Substitutions in a minibinder against a flavodoxin-like domain

A binder for this site on a flavodoxin-like domain-containing protein from Lactobacillaceae has two kinds of chemistry to satisfy. Loops rich in serine and glycine offer hydroxyls and backbone groups that need hydrogen-bond partners once water is displaced, while tryptophan, methionine and tyrosine side chains nearby offer nonpolar surface to cover. Nothing here is measured: all structures and outcomes are computed predictions.

Target sequence: MKQLIIYYSWSGNTAALAHRLQQLMSADVFEIKVPAGTFSTDMYATSDIAKQQLTTGQLPALNEPLPNFGEYDEILVGGPVWSGSPATPVLALLELLKHGNVSAQLAPFYTHAGSAVGYEADFEKAAGSLTVLPGLSIAGSGTNDDTEIQKWVNRLK

Starting binder, 88 residues: MRFTVGPWTVSIHLIASSDEPSEDTLRVRLYLRRPGRPRRQVVDIDDRDPIFWLDDALDLLLKRHGIADAADRAAVGARLLEILREHR

Computed backbone of the complex, before any changes:
């Protein structure tokens, strides 16, 4: 089984979780980047930009090159929770995956502030016909969640 | 709403205020108190605050106000997100 961990991180929480997952499994790791200036370090500006992307349906571009997704049996897709849903760069990634010749199963991992009810349903809708496995929901960066993270990793094997 | 989490006593107040009828503003006031401090902390968040949109912004806000334990931040965040969901 060949696995990819691919993620977007704005604040660093998702990146920290992705590095934790990398320590627990033999997987390639890739951070999604967006063009400089797509978002801001200022949270007010970033929130306004994300709202506009969703309102207009114009998701952000993803910097190239991207991995060859056809190489993988399983793709762990990570991101922060934005307004109960995947962050817009993750939505952009899912758009690429669902229109590609991708046979991999997807497993979402997502970082939130205390609750993320509905995230996996929205992720599944965005993934189209791709198979979506049960995800990993983590508040913050998961520093105190090692047992939960390991249990989830064991289910993916 | 008032609750305790770790060393914190937390109060969350939804403040609907506008002197301008054409302006919809939703404000949240968070009171944070812990043993050994003479004063509570007051955090005012308006309807433009990114916590309405970006969960990692909420986590950063709580951390910046001194809630160091991730489980405590998650408990406060869950309550805040619940209130916001009810008023959206």
């Amino acid at each position: 089984m060949k696995q990819l961990i691919i993620y977007y991180s704005w604040s660093g929480n998702t990146a920290a979780l992705a590095h934790r997952l990398q320590q627990l499994m033999s997987a390639d790791v890739f951070e999604i980047k967006v063009p400089a200036g797509t978002f801001s370090t200022d949270m007010y500006a970033t929130s306004d930009i994300a709202k506009q992307q969703l309102t207009t349906g114009q998701l952000p571009a993803l910097n190239e090159p991207l991995p060859n997704f056809g190489e993988y049996d399983e793709i762990l897709v990570g991101g922060p929770v934005w307004s109960g849903s995947p962050a817009t760069p993750v939505l952009a990634l899912l758009e690429l995956l669902k229109h590609g010749n991708v046979s991999a199963q997807l497993a979402p991992f997502y970082t939130h502030a205390g609750s993320a009810v509905g995230y996996e349903a929205d992720f599944e809708k965005a993934a189209g016909s791709l198979t979506v496995l049960p995800g990993l929901s983590i508040a913050g960066s998961g520093t105190n969640d090692d047992t939960e993270i390991q249990k989830w990793v064991n289910r993916l094997k | 709403m008032r609750f305790t989490v770790g060393p914190w006593t937390v109060s969350i107040h939804l403040i609907a205020s506008s002197d301008e009828p054409s302006e919809d503003t939703l404000r949240v006031r968070l009171y944070l108190r812990r043993p050994g401090r003479p004063r509570r902390q007051v955090v005012d968040i308006d309807d433009r605050d990114p916590i309405f949109w970006l969960d990692d912004a909420l986590d950063l806000l709580l951390k910046r106000h001194g809630i160091a334990d991730a489980a405590d931040r998650a408990a406060v965040g869950a309550r805040l997100l619940e209130i916001l969901r009810e008023h959206r």

The starting binder meets the target mainly through the loop holding P50, W53 and L54 and the beginning of helix 1, from D55 to L60. Helix 2 adds A78 and L81. Each round makes substitutions in the running best, initially this design, and is compared with it. Target residues are always labelled as such, and all others belong to the binder.

In round 1, the binder with P50->M/W53->Q/A57->L is predicted to be a far weaker hit than the running best. Beforehand, P50 rests on target M43, Y44 and S47, W53 lies against target K51, L54 and S83, and A57 touches target M43. The variant has no reliable placement. Losing a rigid proline and a broad aromatic ring may loosen the loop, and leucine may crowd position 57, but these effects cannot be separated.

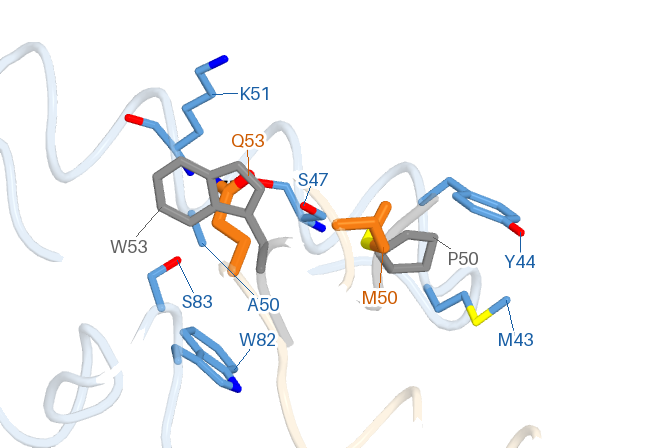
W53->Q and P50->M near target M43, Y44, K51 and S83, with old side chains gray, new ones orange and target residues blue. Dashes in these pictures mark polar contacts in a single prediction; only those that persist from model to model count as bonds in the text.

In round 2, the P50->W/D56->M/D59->S variant is predicted to bind the target much worse. In helix 1, D56 hydrogen-bonds to target S11 and D59 to target N13. Methionine cannot reproduce a carboxylate's bonds, serine has less reach, and tryptophan adds bulk to the loop. Any of these could matter, since the new pose is uncertain.

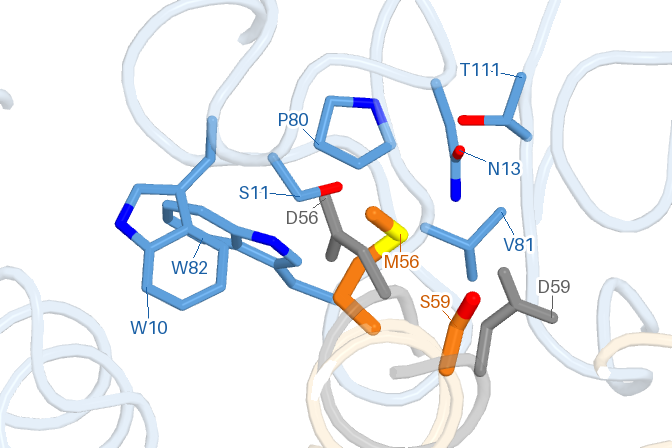
D56->M and D59->S near target W10, S11 and N13.

Round 3 tries L54->I/D56->E/A75->E on the target: a probable wash, as modelled. I54 keeps the leucine's contacts with target T46, S47 and W82 and adds target W10 and M43. E56 still bonds to target S11 and also reaches target W82, while position 75 makes no lasting contact either way. Preserving a hydrophobe and an acid seems to be tolerated, but the starting design stays.

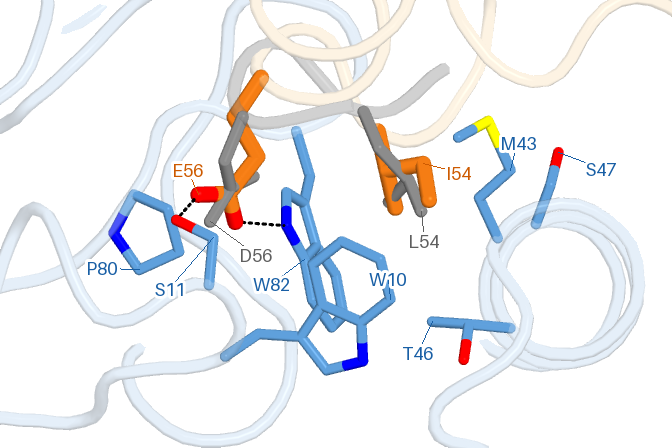
L54->I and D56->E among target W10, S11, M43 and W82.

The P50->M/F52->S/A57->I variant of round 4 is expected to show weaker binding than the running best. P50 and A57 both sit against target M43, whereas the loop residue F52 only grazes target S83. No dependable pose emerges. As in round 1, the proline is removed and the alanine enlarged together, so either may be unfavorable, as may the loss of the phenyl ring.

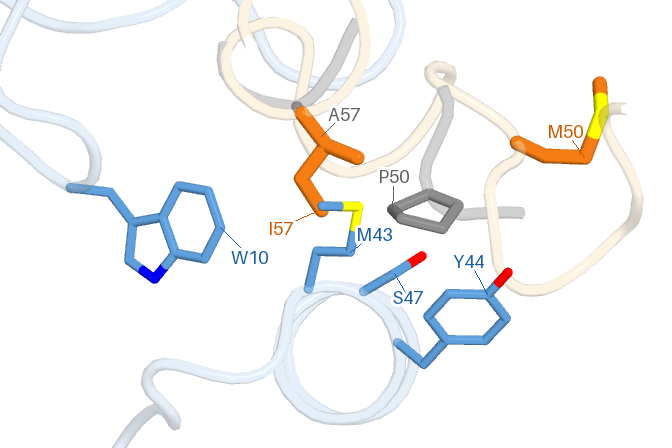
P50->M and A57->I laid onto the earlier pose, near target W10, M43, Y44 and S47.

Owing to S18->L/L32->E/L60->N in round 5, the modelled complex strengthens greatly, and this becomes the running best. L60 lay against target W10, while N60 brushes target S11 and N13, polar neighbors that plausibly suit an amide. Positions 18, in a loop, and 32, in strand 3, have no steady contact.

The binding loop also shifts. D49 gains a salt bridge to target K51, and I51 and F52 gain backbone hydrogen bonds to target S83 and S47 respectively. P50 leaves target Y44, and W53 leaves target K51 and L54. Which substitution drives the rearrangement is unresolved.

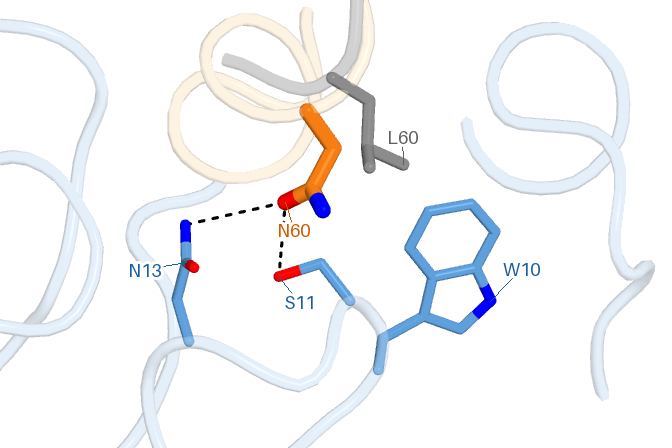
L60->N beside target W10, S11 and N13.

The computed verdict on W53->Y/G77->W/R88->F in round 6 is sharply reduced binding. In the running best, W53 covers target M43 and Y44 and pairs its backbone with target S83. G77, in helix 2, just reaches target A113, and the terminal R88 skims target S83 and G84. The variant cannot be placed with confidence. Tyrosine may cover too little surface, or tryptophan may not fit where glycine was.

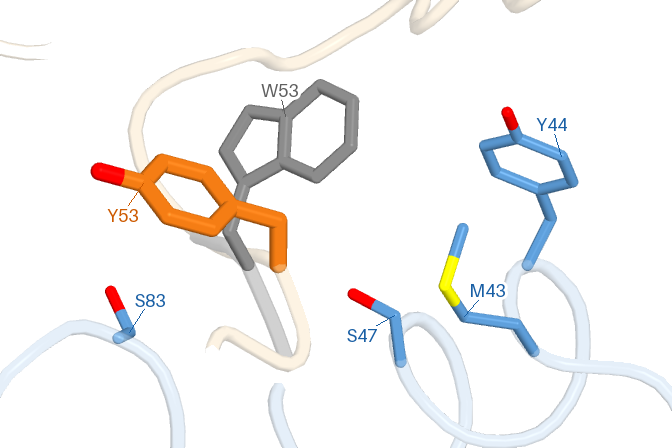
W53->Y near target M43, Y44, S47 and S83.

In round 7, the binder with D55->N/D56->A/N60->L is a far weaker predicted hit. D55 hydrogen-bonds to the backbone of target S83 and G84, and D56 now bonds to target S11, N13 and T111. The substitutions remove both charges and return position 60 to leucine, leaving no trustworthy pose. Carboxylates are good acceptors for backbone amides and hydroxyls, so their loss is a likely cause.

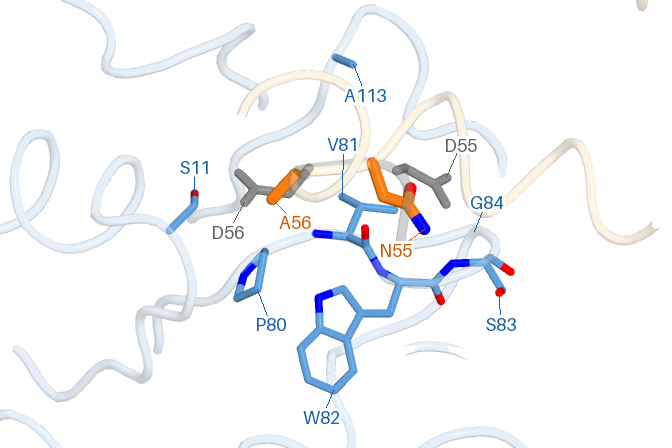
D55->N and D56->A near target S11, V81, S83 and G84.

In round 8, the L54->G/D55->E/A74->V variant is computed to bind much worse. Glycine removes the side chain that fits among target M43, T46, S47 and W82. Glutamate keeps the charge at 55 but may overshoot the target backbone groups that aspartate reaches. Valine enlarges a helix 2 residue lying lightly against target A113, G114 and A139. Without a settled pose, these remain possibilities.

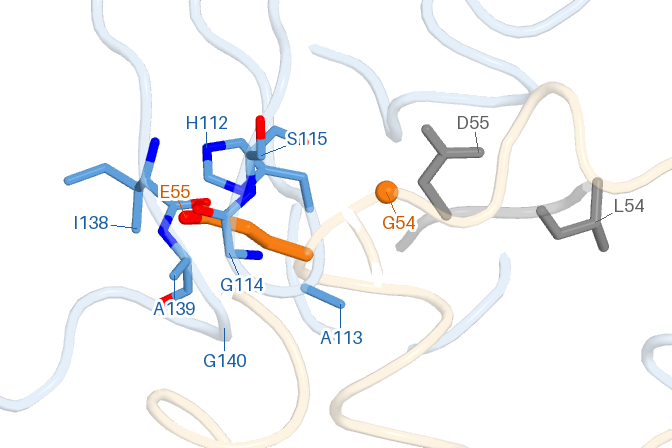
D55->E and L54->G laid onto the earlier pose, with target H112, A113, G114 and A139.

Round 9 tries D49->A/L54->I/D56->H on the target: a probable large impairment in predicted binding. Alanine cannot keep the salt bridge to target K51, and histidine puts a bulky, mostly neutral ring where D56 bonds to target S11, N13 and T111. The new contacts are uncertain. Isoleucine at 54 was tolerated in round 3, so suspicion falls more on the lost acids, especially the heavily bonded D56.

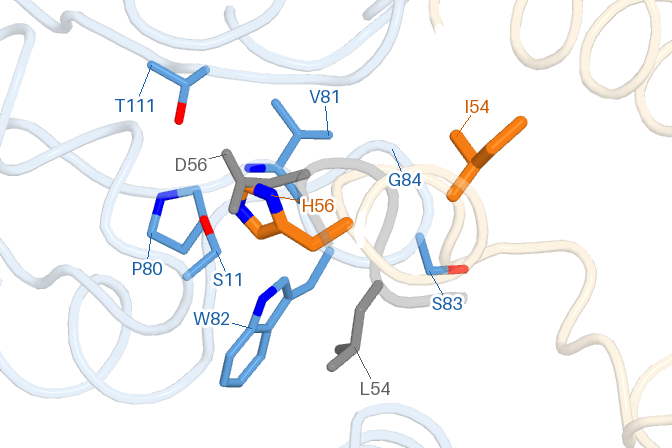
D56->H and L54->I laid onto the earlier pose, near target S11, P80, W82 and T111.

The L54->F/N60->H/L81->M variant of round 10 is expected to show far weaker binding than the running best. Phenylalanine may be too large for the leucine's place between target M43 and W82. Histidine adds bulk near target S11 and N13, and a more flexible methionine replaces L81, which rests on target A113 and S115. No reliable pose distinguishes these explanations.

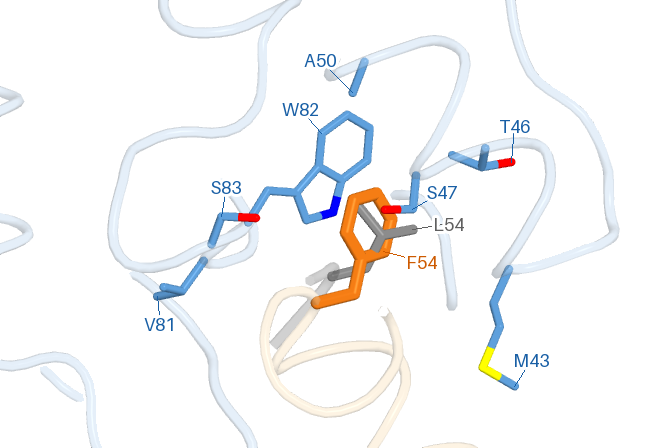
L54->F among target M43, T46, S47 and W82.

Owing to H13->R/D47->V/I51->A in round 11, the predicted complex strengthens, and all three substitutions are carried forward. I51 had a backbone hydrogen bond to target S83, whereas A51 leans on target K51. V47, in strand 4, now grazes target Y44, and position 13, in strand 2, stays out of steady contact. R48 gains a backbone hydrogen bond to target Y44 as D49 loses its salt bridge, which suggests that this ion pair is dispensable.

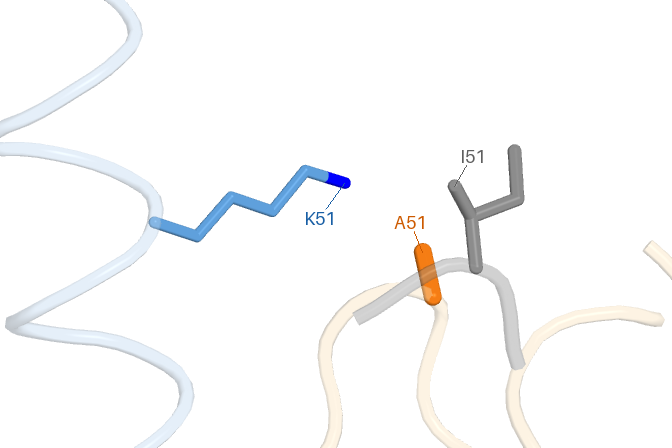
I51->A beside target K51.

The modelled verdict on L54->Q/L61->F/R85->N in round 12 is greatly reduced binding. Q54 still touches target S47 and W82 but gives up target M43 and T46. In helix 2, the shorter N85 loses the arginine's hydrogen bonds to target S115. F61, in helix 1, settles on target M43, which leucine only brushed, and the D49 salt bridge returns, but R48 leaves target Y44 and F52 leaves target W82. The lost packing and hydrogen bonds apparently outweigh the gains.

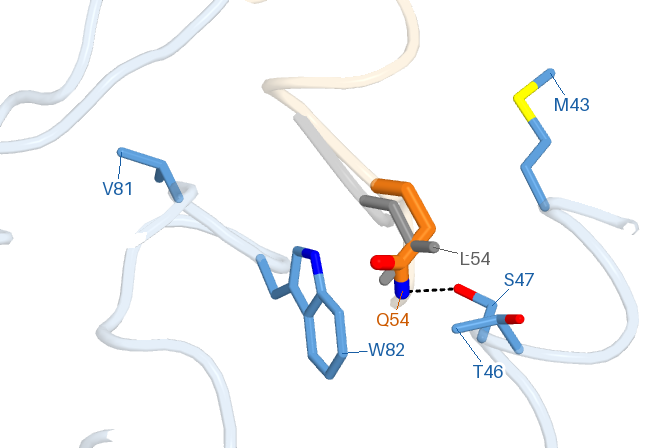
L54->Q among target M43, T46, S47 and W82.

In round 13, the binder with D55->S/L58->F/A74->I is predicted to be a much weaker hit. Serine lacks the charge and reach that D55 brings to target S83 and G84. L58 and A74 both lie at the edge of contact with target A113, where larger side chains may crowd. The pose is unresolved, but every variant replacing D55 has fared badly.

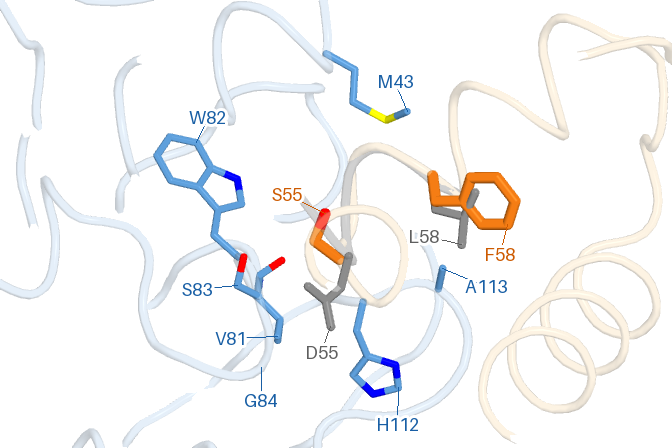
D55->S and L58->F near target M43, S83, G84 and A113.

In round 14, the D19->E/D46->P/D49->P variant is predicted to bind the target better and becomes the running best. P46, in strand 4, sits against target Y44, which the aspartate hardly reached. P49 brushes target K51, while loop position 19 has no steady contact. P50 gains a backbone hydrogen bond to target K51 and D59 meets target G140, though R48 leaves target Y44. Proline suits an aromatic face and restricts the backbone, and either property could help.

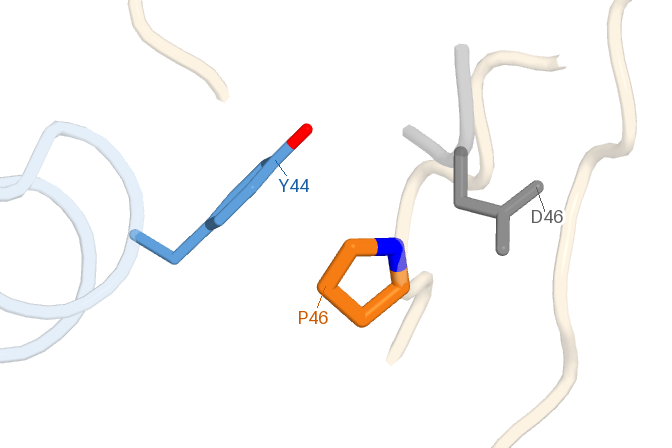
D46->P beside target Y44, with the old binder laid onto the new pose.

Round 15 tries P50->Q/F52->Y/A57->F on the target: a probable impairment, as computed. Q50 keeps the backbone bond to target K51 but loses the proline's packing there. Y52 retains all the phenylalanine's partners, including target S47, A50, K51 and W82. F57 touches target W10 and M43 as alanine did, but L61 loses target M43, perhaps displaced by the ring. These small changes explain the decline only in part.

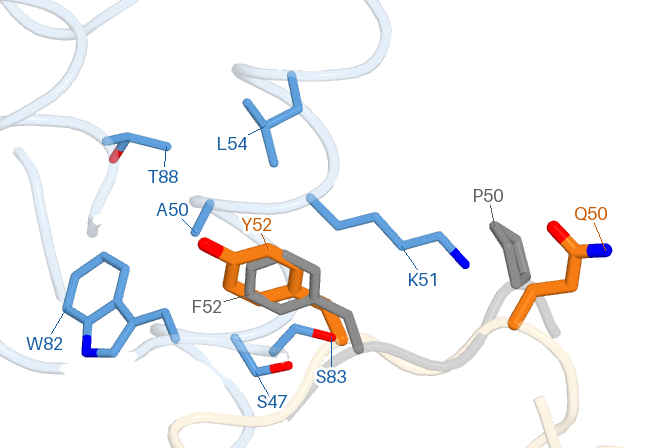
F52->Y and P50->Q near target S47, A50, K51 and W82.

The T4->S/K63->R/E86->R variant of round 16 is expected to show binding on par with the running best, and it is not carried forward. These positions, in strand 1, helix 1 and helix 2, make no persistent contact before or after, which probably explains why even a charge reversal has little effect. N60 merely moves its hydrogen bond from the side chain of target S11 to its backbone.

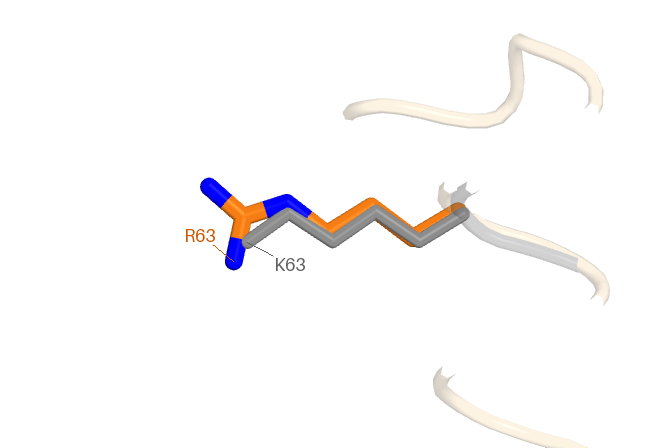
K63->R, with no target residue close enough to be drawn.

Owing to F52->W/D56->L/R64->W in round 17, the modelled complex weakens greatly. Leucine cannot make the side-chain hydrogen bonds that D56 forms with target S11, N13 and T111. Tryptophan may overfill the space F52 occupies between a target helix and target W82, and another tryptophan replaces R64, a helix 1 residue that scarcely reaches target M43. The variant finds no convincing pose, so the cause remains open.

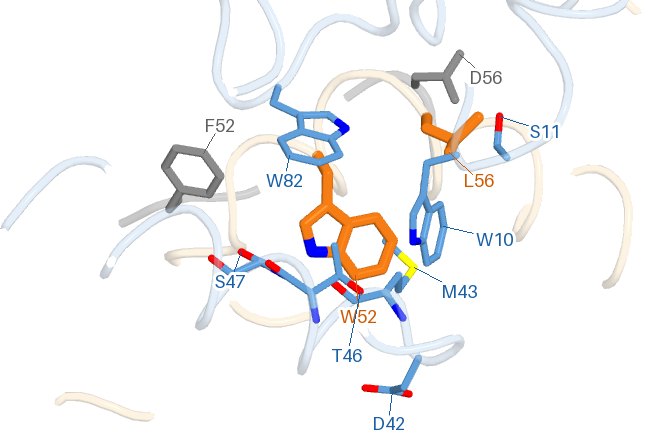
F52->W and D56->L laid onto the earlier pose, near target W10, S11, M43 and W82.

The predicted verdict on P21->L/P35->D/P50->A in round 18 is reduced binding. A50 keeps the backbone hydrogen bond to target K51 but, like glutamine earlier, no longer nestles against that residue. Loop positions 21 and 35 have no steady contact, although removing their prolines could make the binder more flexible.

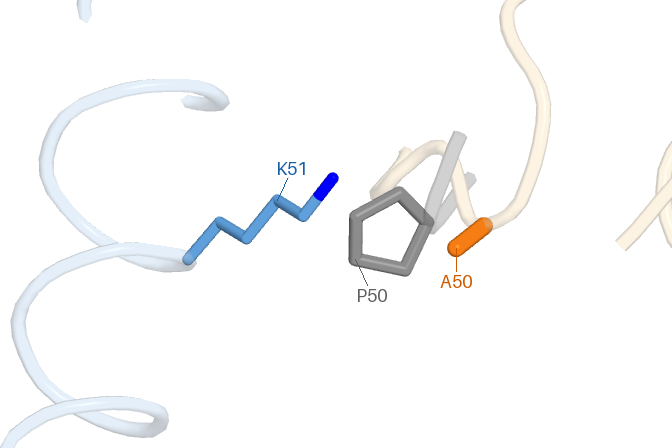
P50->A beside target K51.

The best design overall comes from round 14 and is predicted to bind far better than the start, with a confidently modelled interface. It combines S18->L/L32->E/L60->N, H13->R/D47->V/I51->A and D19->E/D46->P/D49->P.

Final sequence: MRFTVGPWTVSIRLIASLEEPSEDTLRVRLYERRPGRPRRQVVDIPVRPPAFWLDDALDNLLKRHGIADAADRAAVGARLLEILREHR

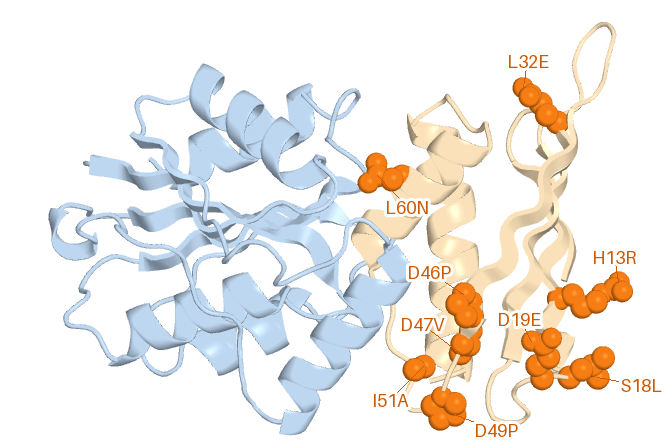
The whole final complex, with the target pale blue, the binder pale orange and side chains that differ from the start as orange spheres.

The predictions favor a binder that presents acids to the target's polar loops from the beginning of helix 1. D55 bonds to the backbone of target S83 and G84, D56 bonds to target S11, N13 and T111, and both pair their backbones with target V81. Glutamate appears tolerable at 56, at least in the starting design. D59 and N60 extend this polar patch to target N13 and S11.

Beside it, they favor closely fitted nonpolar side chains: phenylalanine at 52 and a branched aliphatic residue at 54 against target W82, tryptophan at 53 along target S83, and alanine at 57 against target W10 and M43. Prolines at 46 and 50 meet target Y44 and K51, while A78, L81 and R85 hold the target loop from A113 to S115.

The changes to avoid are removing either central acid, making position 54 tiny, polar or aromatic, enlarging position 57, and replacing P50, F52 or W53. Each was tried alongside other substitutions, so these preferences rest on recurring patterns in the predictions.